Side-chain swaps in a minibinder against killer cell lectin-like receptor subfamily F member 1

The target is killer cell lectin-like receptor subfamily F member 1, from Percomorphaceae.

Target sequence, possibly a single domain of the protein: MDKVILIKEKKTWDEALDYCREKHRDLVSITDRHQQRWVEKRAKMADTEFVWLGMRYTCTLDLWFWVSDRLVCYDNWAQDEKIEGCDRATAMKRDGKWYERREGESLNCICAL

Starting minibinder sequence: SNERFAARVIRETIEWLDAGDEEGLVEILRDGAEFIRANPDSPRAQKVLNAWSRAVPDIDILAVETEEEARRLARKLLEAHREKRR

The predicted pose of the binder on its target:
């Protein structure tokens, strides 16, 4: 059973990644529907409307990738929109859908244990 | 596994690009190109090929074998990265 923990302190995406890697294991990756359901339960308890996930956009390669060495197969994007610009990461809204957000936003995050 | 190796190749490519580390790129590009050639039917290898090809569409990734060829690719990737990050 994959365990996750909500961090109720606001952090930029880079700060969230560093925190999760220092204190736990990593920013959370979501590779199937069961993991999605666990993360949704934590996101509903967040102090911010969105919570950071461990997925980042690289504009150079024009792709999203999990920082945990897992390929992106499962997704729950709210909409299929073209990404304009760099410095974007994935956040989950309280309803469980995924959105791109600027990495500099300060949000709660969810770490994998 | 081929999934974890492919994901690592993608992640390390990005890490070396962010660091501006040409030598790290040369290494991972050679390893990745070899992986792609050795696994022509692998969807995981195809994901790596597609990711690199989007950034450097003018280069035949499958033909990259020597250190010099990998370094040329690395430099083009670094240039593309700097352009996107402007």
């Amino acid at each position: 059973m994959d365990k996750v923990i909500l961090i109720k302190e606001k952090k930029t995406w880079d700060e969230a990644l560093d925190y999760c890697r220092e204190k736990h294991r990593d920013l959370v990756s979501i590779t199937d529907r069961h993991q999605q359901r666990w993360v949704e339960k934590r996101a509903k308890m967040a102090d911010t409307e969105f919570v950071w996930l461990g997925m980042r956009y690289t504009c150079t390669l024009d792709l999203w990738f999990w920082v945990s060495d897992r390929l992106v197969c499962y997704d729950n994007w709210a909409q299929d929109e073209k990404i304009e610009g760099c410095d974007r990461a994935t956040a989950m809204k309280r309803d469980g859908k995924w959105y791109e957000r600027r990495e500099g936003e300060s949000l709660n995050c969810i770490c994998a244990l | 596994s081929n999934e974890r190796f492919a994901a690592r190749v993608i992640r390390e490519t990005i890490e070396w690009l962010d660091a501006g580390d040409e030598e790290g790129l040369v290494e991972i590009l050679r390893d990745g190109a070899e992986f792609i050639r050795a696994n022509p039917d692998s969807p995981r290898a195809q994901k790596v090929l597609n990711a690199w090809s989007r950034a450097v569409p003018d280069i035949d990734i499958l033909a990259v074998e020597t250190e010099e060829e990998a370094r040329r690719l690395a430099r083009k990737l670094l240039e593309a990265h700097r352009e996107k990050r402007r």

All structures and binding effects described here come from computation, and none has been measured.

Problem 1. What happens with phenylalanine in place of Arg11, in helix 1 of the starting binder?

Solution. Predicted binding is far weaker. Arg11 lies against target Val67 and forms a salt bridge with target Asp69. Phenylalanine keeps Val67 and reaches target Phe65, but its uncharged ring cannot pair with the aspartate, probably the main cost. Binder Glu3 and Ala6 also lose touch with target Leu71. The starting design remains the current lead.

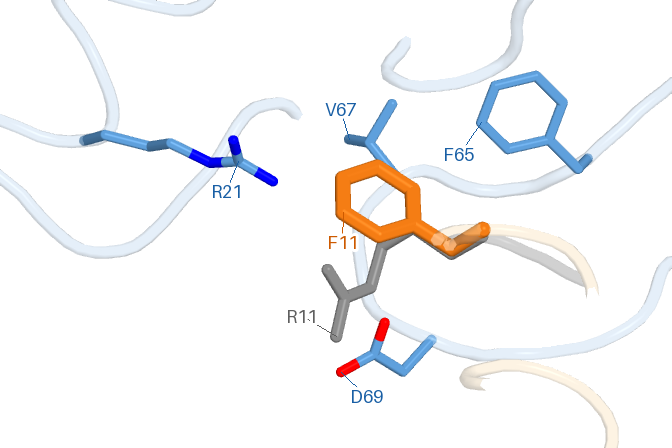
Phenylalanine (orange) in place of binder Arg11 (gray), with target Arg21, Phe65, Val67 and Asp69 in blue. Dashes in these pictures mark polar contacts in a single prediction; a bond that most other predictions lack is treated as absent in the text.

Problem 2. How does the binder fare with lysine in place of Arg54, in helix 3?

Solution. Predicted binding is about the same. Arginine donates a hydrogen bond to the backbone of target Leu61, whereas lysine forms a salt bridge with target Asp62. Either these interactions are comparable or neither matters much. The swap is not kept.

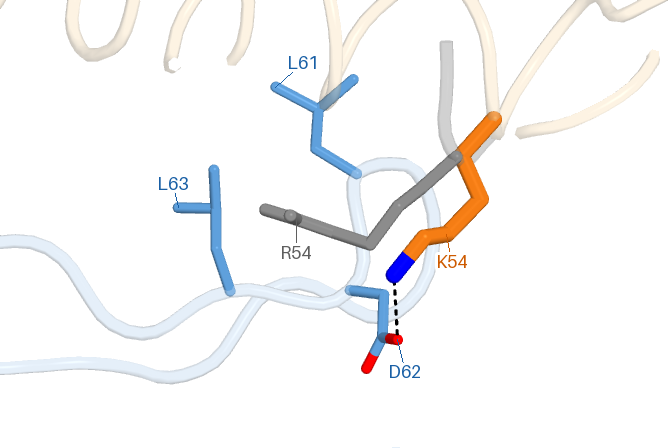
Lysine in place of binder Arg54, with target Leu61, Asp62 and Leu63.

Problem 3. What is the effect of glutamate in place of Arg11, in the binder's first helix?

Solution. The swap is predicted to weaken binding greatly. A negative side chain cannot keep the salt bridge to target Asp69, and the binder shifts position, with Glu11 pairing with target Arg21 and touching target Phe65. Both replacements for Arg11 give up Asp69 and fare badly, which suggests that this particular charge pair matters. The current lead keeps its arginine.

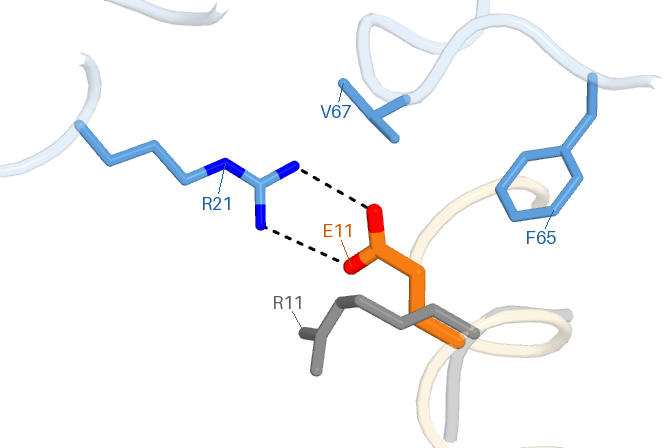
Glutamate in place of binder Arg11, with the old binder laid onto the new pose and target Arg21, Phe65 and Val67 drawn.

Problem 4. This round puts tyrosine in place of His81, in binder helix 4. What follows?

Solution. Predicted binding is weaker. Histidine both rests against target Thr60 and hydrogen-bonds to it. Tyrosine preserves the contact but loses the bond, perhaps because its hydroxyl sits farther out than histidine's ring nitrogens. A new contact between binder Lys84 and the same threonine does not compensate, and His81 stays.

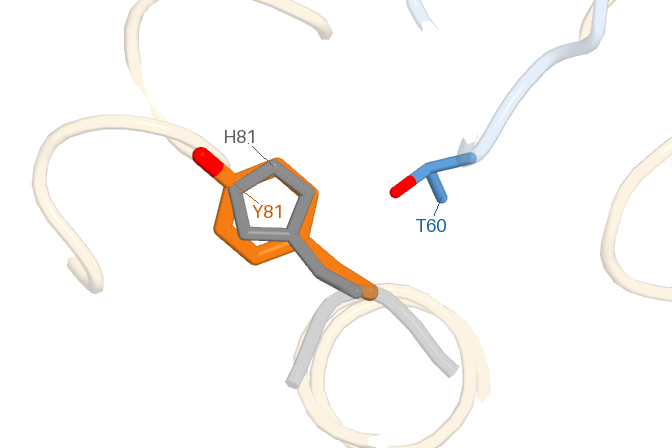
Tyrosine in place of binder His81, with target Thr60.

Problem 5. What does glutamine in place of Ala7 do in binder helix 1?

Solution. It makes predicted binding much weaker. Alanine nestles against target Asp69, Arg70 and Leu71, while glutamine no longer touches Arg70. Binder Ala6 and Lys47 also come away from target Leu71, and binder Arg4 moves away from the like-charged target Arg70. The likely explanation is that a methyl group lets the helix approach closely and a longer side chain props it off. Ala7 is retained.

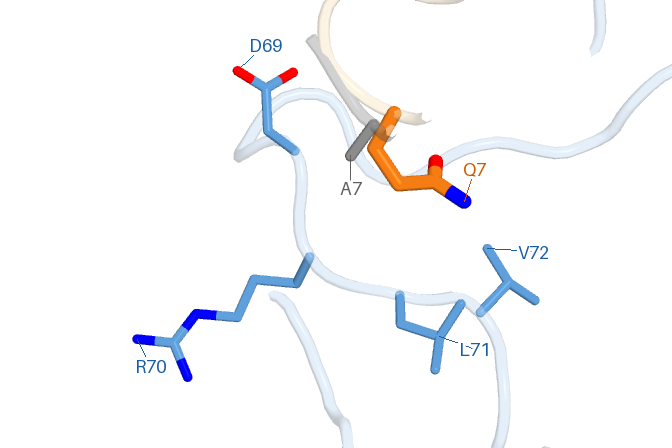
Glutamine in place of binder Ala7, with target Asp69, Arg70, Leu71 and Val72.

Problem 6. How does valine in place of Ile14, also in binder helix 1, compare with the current lead?

Solution. Predicted binding is stronger. Isoleucine contacts target Thr58, Leu61 and Phe65. Valine, similarly branched but a carbon smaller, keeps the strand residues Thr58 and Phe65 and lets go of Leu61 in the loop. Binder Ile10 and Arg11 now also reach Phe65, so the trimmed side chain may let the helix settle more snugly around that ring. This variant becomes the current lead.

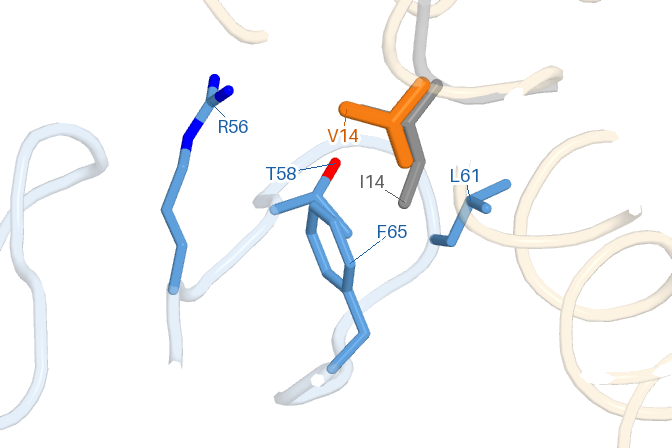
Valine in place of binder Ile14, with target Arg56, Thr58, Leu61 and Phe65.

Problem 7. With Val14 carried forward, what comes of glutamate in place of Asp18, in binder helix 1?

Solution. Predicted binding hardly changes. In the current lead, Asp18 forms a salt bridge with Arg56 on a target strand, and glutamate does the same. The flexible arginine seems able to meet a carboxylate at either length. Asp18 stays.

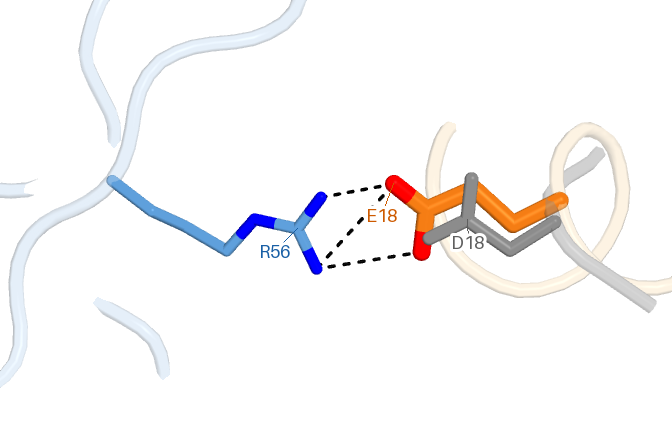
Glutamate in place of binder Asp18, with target Arg56.

Problem 8. Suppose binder helix 3 carries arginine in place of Ala51. How does it fare?

Solution. This is predicted to weaken binding. Alanine only grazes target Leu61 and Leu63. Arginine leans on Leu63 and engages target Asp62 through a salt bridge and a hydrogen bond to its backbone. However, binder Ala6 loses target Leu71, and binder Lys47 and Arg54 lose their hydrogen bonds to the backbone at target Val72 and Leu61. The added bulk may disturb the surrounding fit more than its own contacts repay. The swap is dropped.

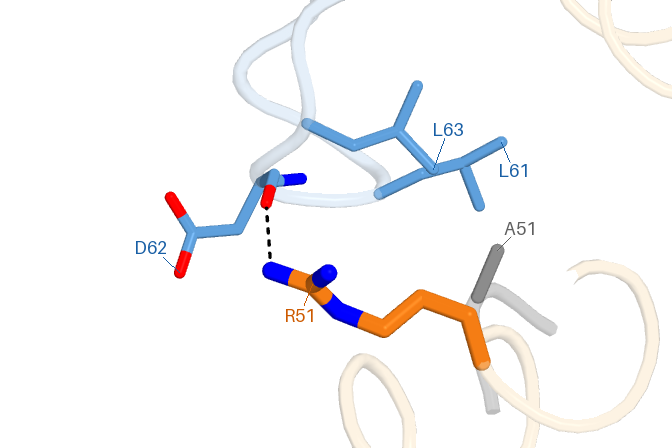
Arginine in place of binder Ala51, with target Leu61, Asp62 and Leu63.

Problem 9. What results from isoleucine in place of Asp18, in binder helix 1?

Solution. Predicted binding is weaker. The salt bridge to target Arg56 disappears, and the nonpolar isoleucine scarcely reaches that residue. Since glutamate serves as well as aspartate, negative charge appears to be the useful property here. The current lead is unchanged.

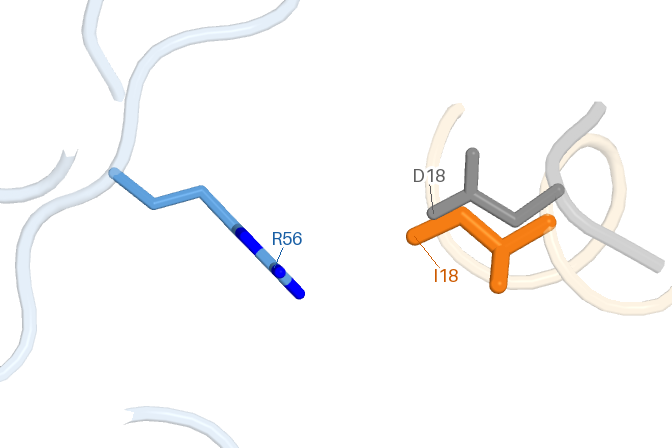
Isoleucine in place of binder Asp18, with target Arg56.

Problem 10. What about aspartate in place of Ser1, in the loop that begins the binder?

Solution. Predicted binding stays level. Neither serine nor aspartate makes lasting contact with the target, so the added charge presumably has nothing to act on there. Ser1 remains.

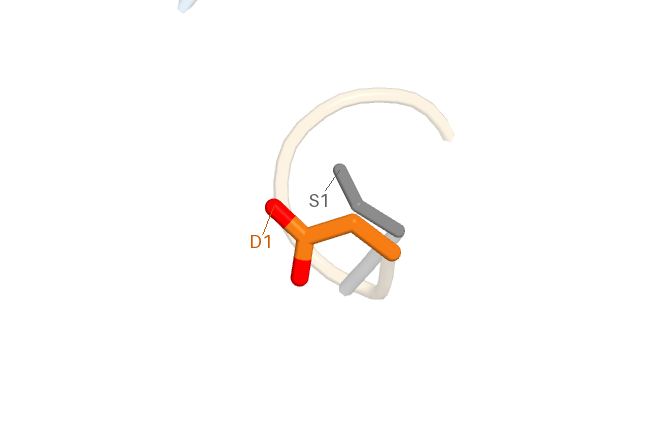
Aspartate in place of binder Ser1, with no target residue near enough to draw.

Problem 11. This round places glycine in place of Arg44, in binder helix 3. What is the outcome?

Solution. The swap is predicted to strengthen binding. Arginine lies against target Leu71, which glycine only brushes. Binder Ala6 also loses that leucine, and binder Lys47 loses its hydrogen bond to the backbone of target Val72. These losses do not explain the gain. Removing a long side chain might ease crowding, but that is conjecture. The design with Val14 and Gly44 becomes the current lead.

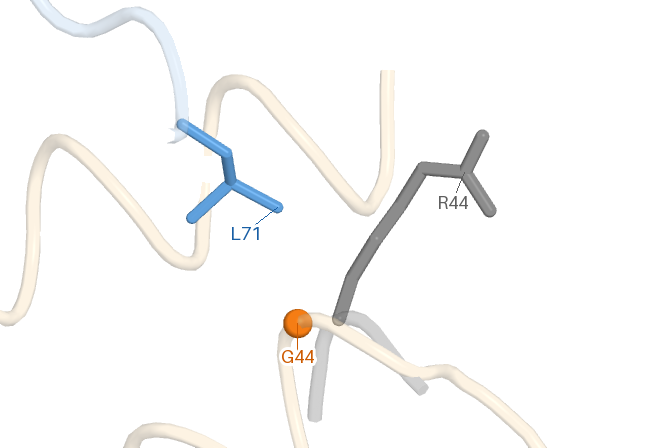
Glycine in place of binder Arg44, with target Leu71.

Problem 12. How does the current lead respond to lysine in place of Arg8, in helix 1?

Solution. Predicted binding is essentially unchanged. Arginine touches target Asp69, while lysine keeps the positive charge but makes only glancing contact. A close fit to the aspartate therefore seems to matter little from this position. The swap is not adopted.

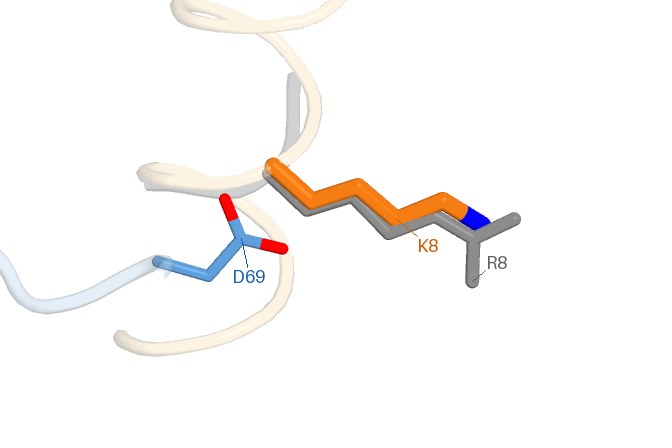
Lysine in place of binder Arg8, with target Asp69.

Problem 13. What does phenylalanine in place of Arg54 do in binder helix 3?

Solution. It leaves predicted binding about where it is. The hydrogen bond to the backbone of target Leu61 gives way to a ring lying across target Thr60, Leu61 and Asp62. Binder Ala51 and Ala55 gain contact with target Leu61 and Thr60 respectively, and binder Lys47 again bonds to the backbone of target Val72. Added contacts thus need not mean stronger predicted binding. Arg54 stays.

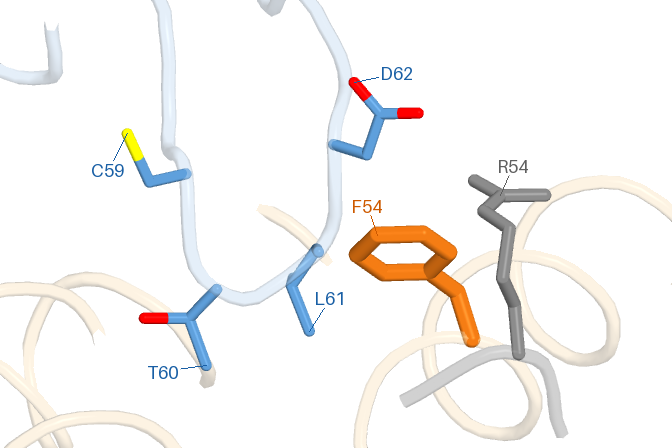
Phenylalanine in place of binder Arg54, with target Cys59, Thr60, Leu61 and Asp62.

Problem 14. What happens with asparagine in place of Asp21, in a binder loop?

Solution. There is no appreciable change in predicted binding. The swap removes a negative charge while keeping a similar shape, and neither side chain engages the target consistently, which probably accounts for the result. The current lead stands.

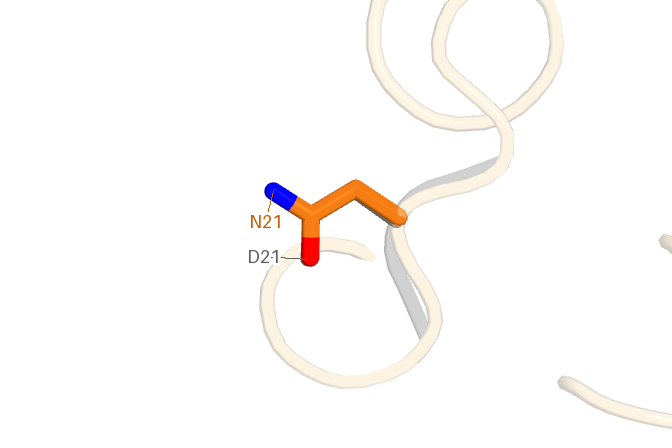
Asparagine in place of binder Asp21, with no target residue close enough to show.

Problem 15. How does the binder fare with tyrosine in place of Ile10, in helix 1?

Solution. Predicted binding is far weaker. Isoleucine sits against target Phe65, whereas tyrosine meets target Leu63 and Leu71 instead. Binder Lys47 regains its bond to the backbone of target Val72, but binder Lys84 loses target Cys59. A large, rigid ring with a polar tip probably fits this nonpolar patch less well than a compact aliphatic chain. Ile10 is kept.

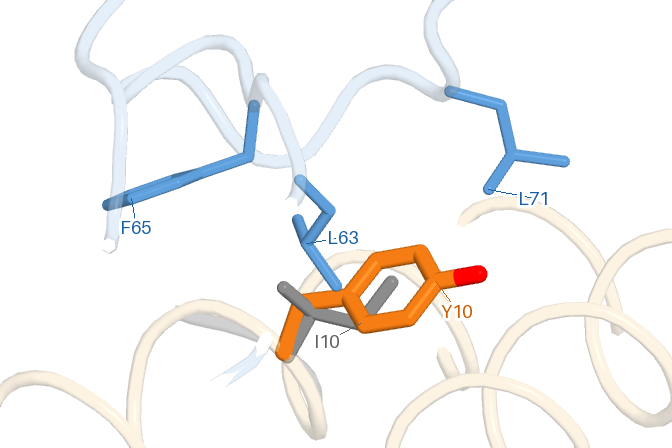
Tyrosine in place of binder Ile10, with target Leu63, Phe65 and Leu71.

Problem 16. What is the effect of leucine in place of Arg54, in the binder's third helix?

Solution. Predicted binding is much the same. Leucine gives up the hydrogen bond to the backbone of target Leu61 and finds no stable contact of its own. With lysine and phenylalanine also making little difference, position 54 appears to contribute little despite bordering the target. The swap is set aside.

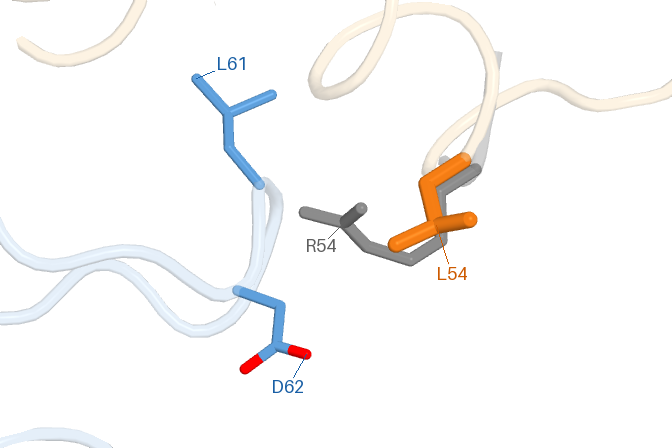
Leucine in place of binder Arg54, with target Leu61 and Asp62.

Problem 17. What comes of glutamine in place of Arg8, in binder helix 1?

Solution. Predicted binding holds steady. Glutamine touches target Asp69 as arginine does, and binder Lys47 recovers its hydrogen bond to the backbone of target Val72. Positive charge seems dispensable at position 8, unlike at position 11, although both face the same aspartate. The current lead keeps Arg8.

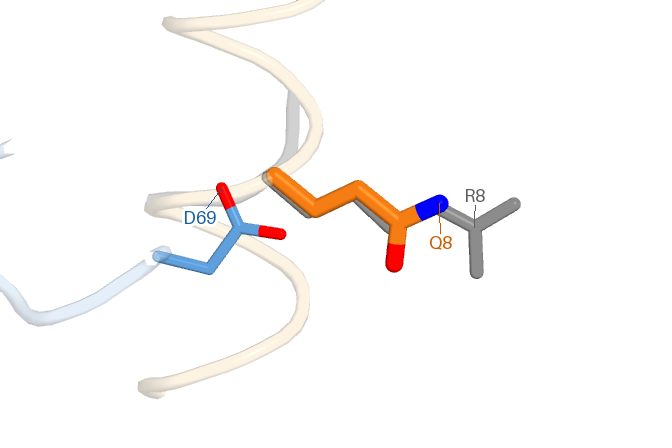
Glutamine in place of binder Arg8, with target Asp69.

The best design overall comes from round 11 and carries valine in place of Ile14 and glycine in place of Arg44. Its predicted binding is far stronger than that of the starting design, and its interface is modelled with confidence.

Final sequence: SNERFAARVIRETVEWLDAGDEEGLVEILRDGAEFIRANPDSPGAQKVLNAWSRAVPDIDILAVETEEEARRLARKLLEAHREKRR

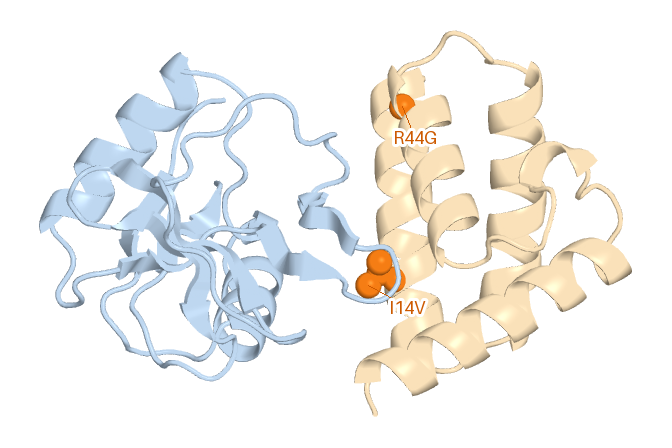
The whole final complex, with the target pale blue, the binder pale orange and the changed binder residues Val14 and Gly44 as orange spheres.

The predictions favor a binder whose first helix lies closely along the target surface around Phe65, Asp69 and Leu71. On that helix they favor a very small residue at position 7, a compact aliphatic one at 10, arginine at 11 to pair with target Asp69, valine over isoleucine at 14, and either acidic residue at 18 to pair with target Arg56. In helix 4, histidine at 81, which hydrogen-bonds to target Thr60, is preferred to tyrosine. In helix 3, glycine at 44 and alanine at 51 are each preferred to arginine, although the reason at 44 is unclear.

Binder positions 1, 8, 21 and 54 tolerate the swaps tried. The predictions argue against adding bulk at 7, 10 or 51 and against giving up the charge pairs at 11 and 18 or the hydrogen bond at 81, even when a swap brings new contacts of its own.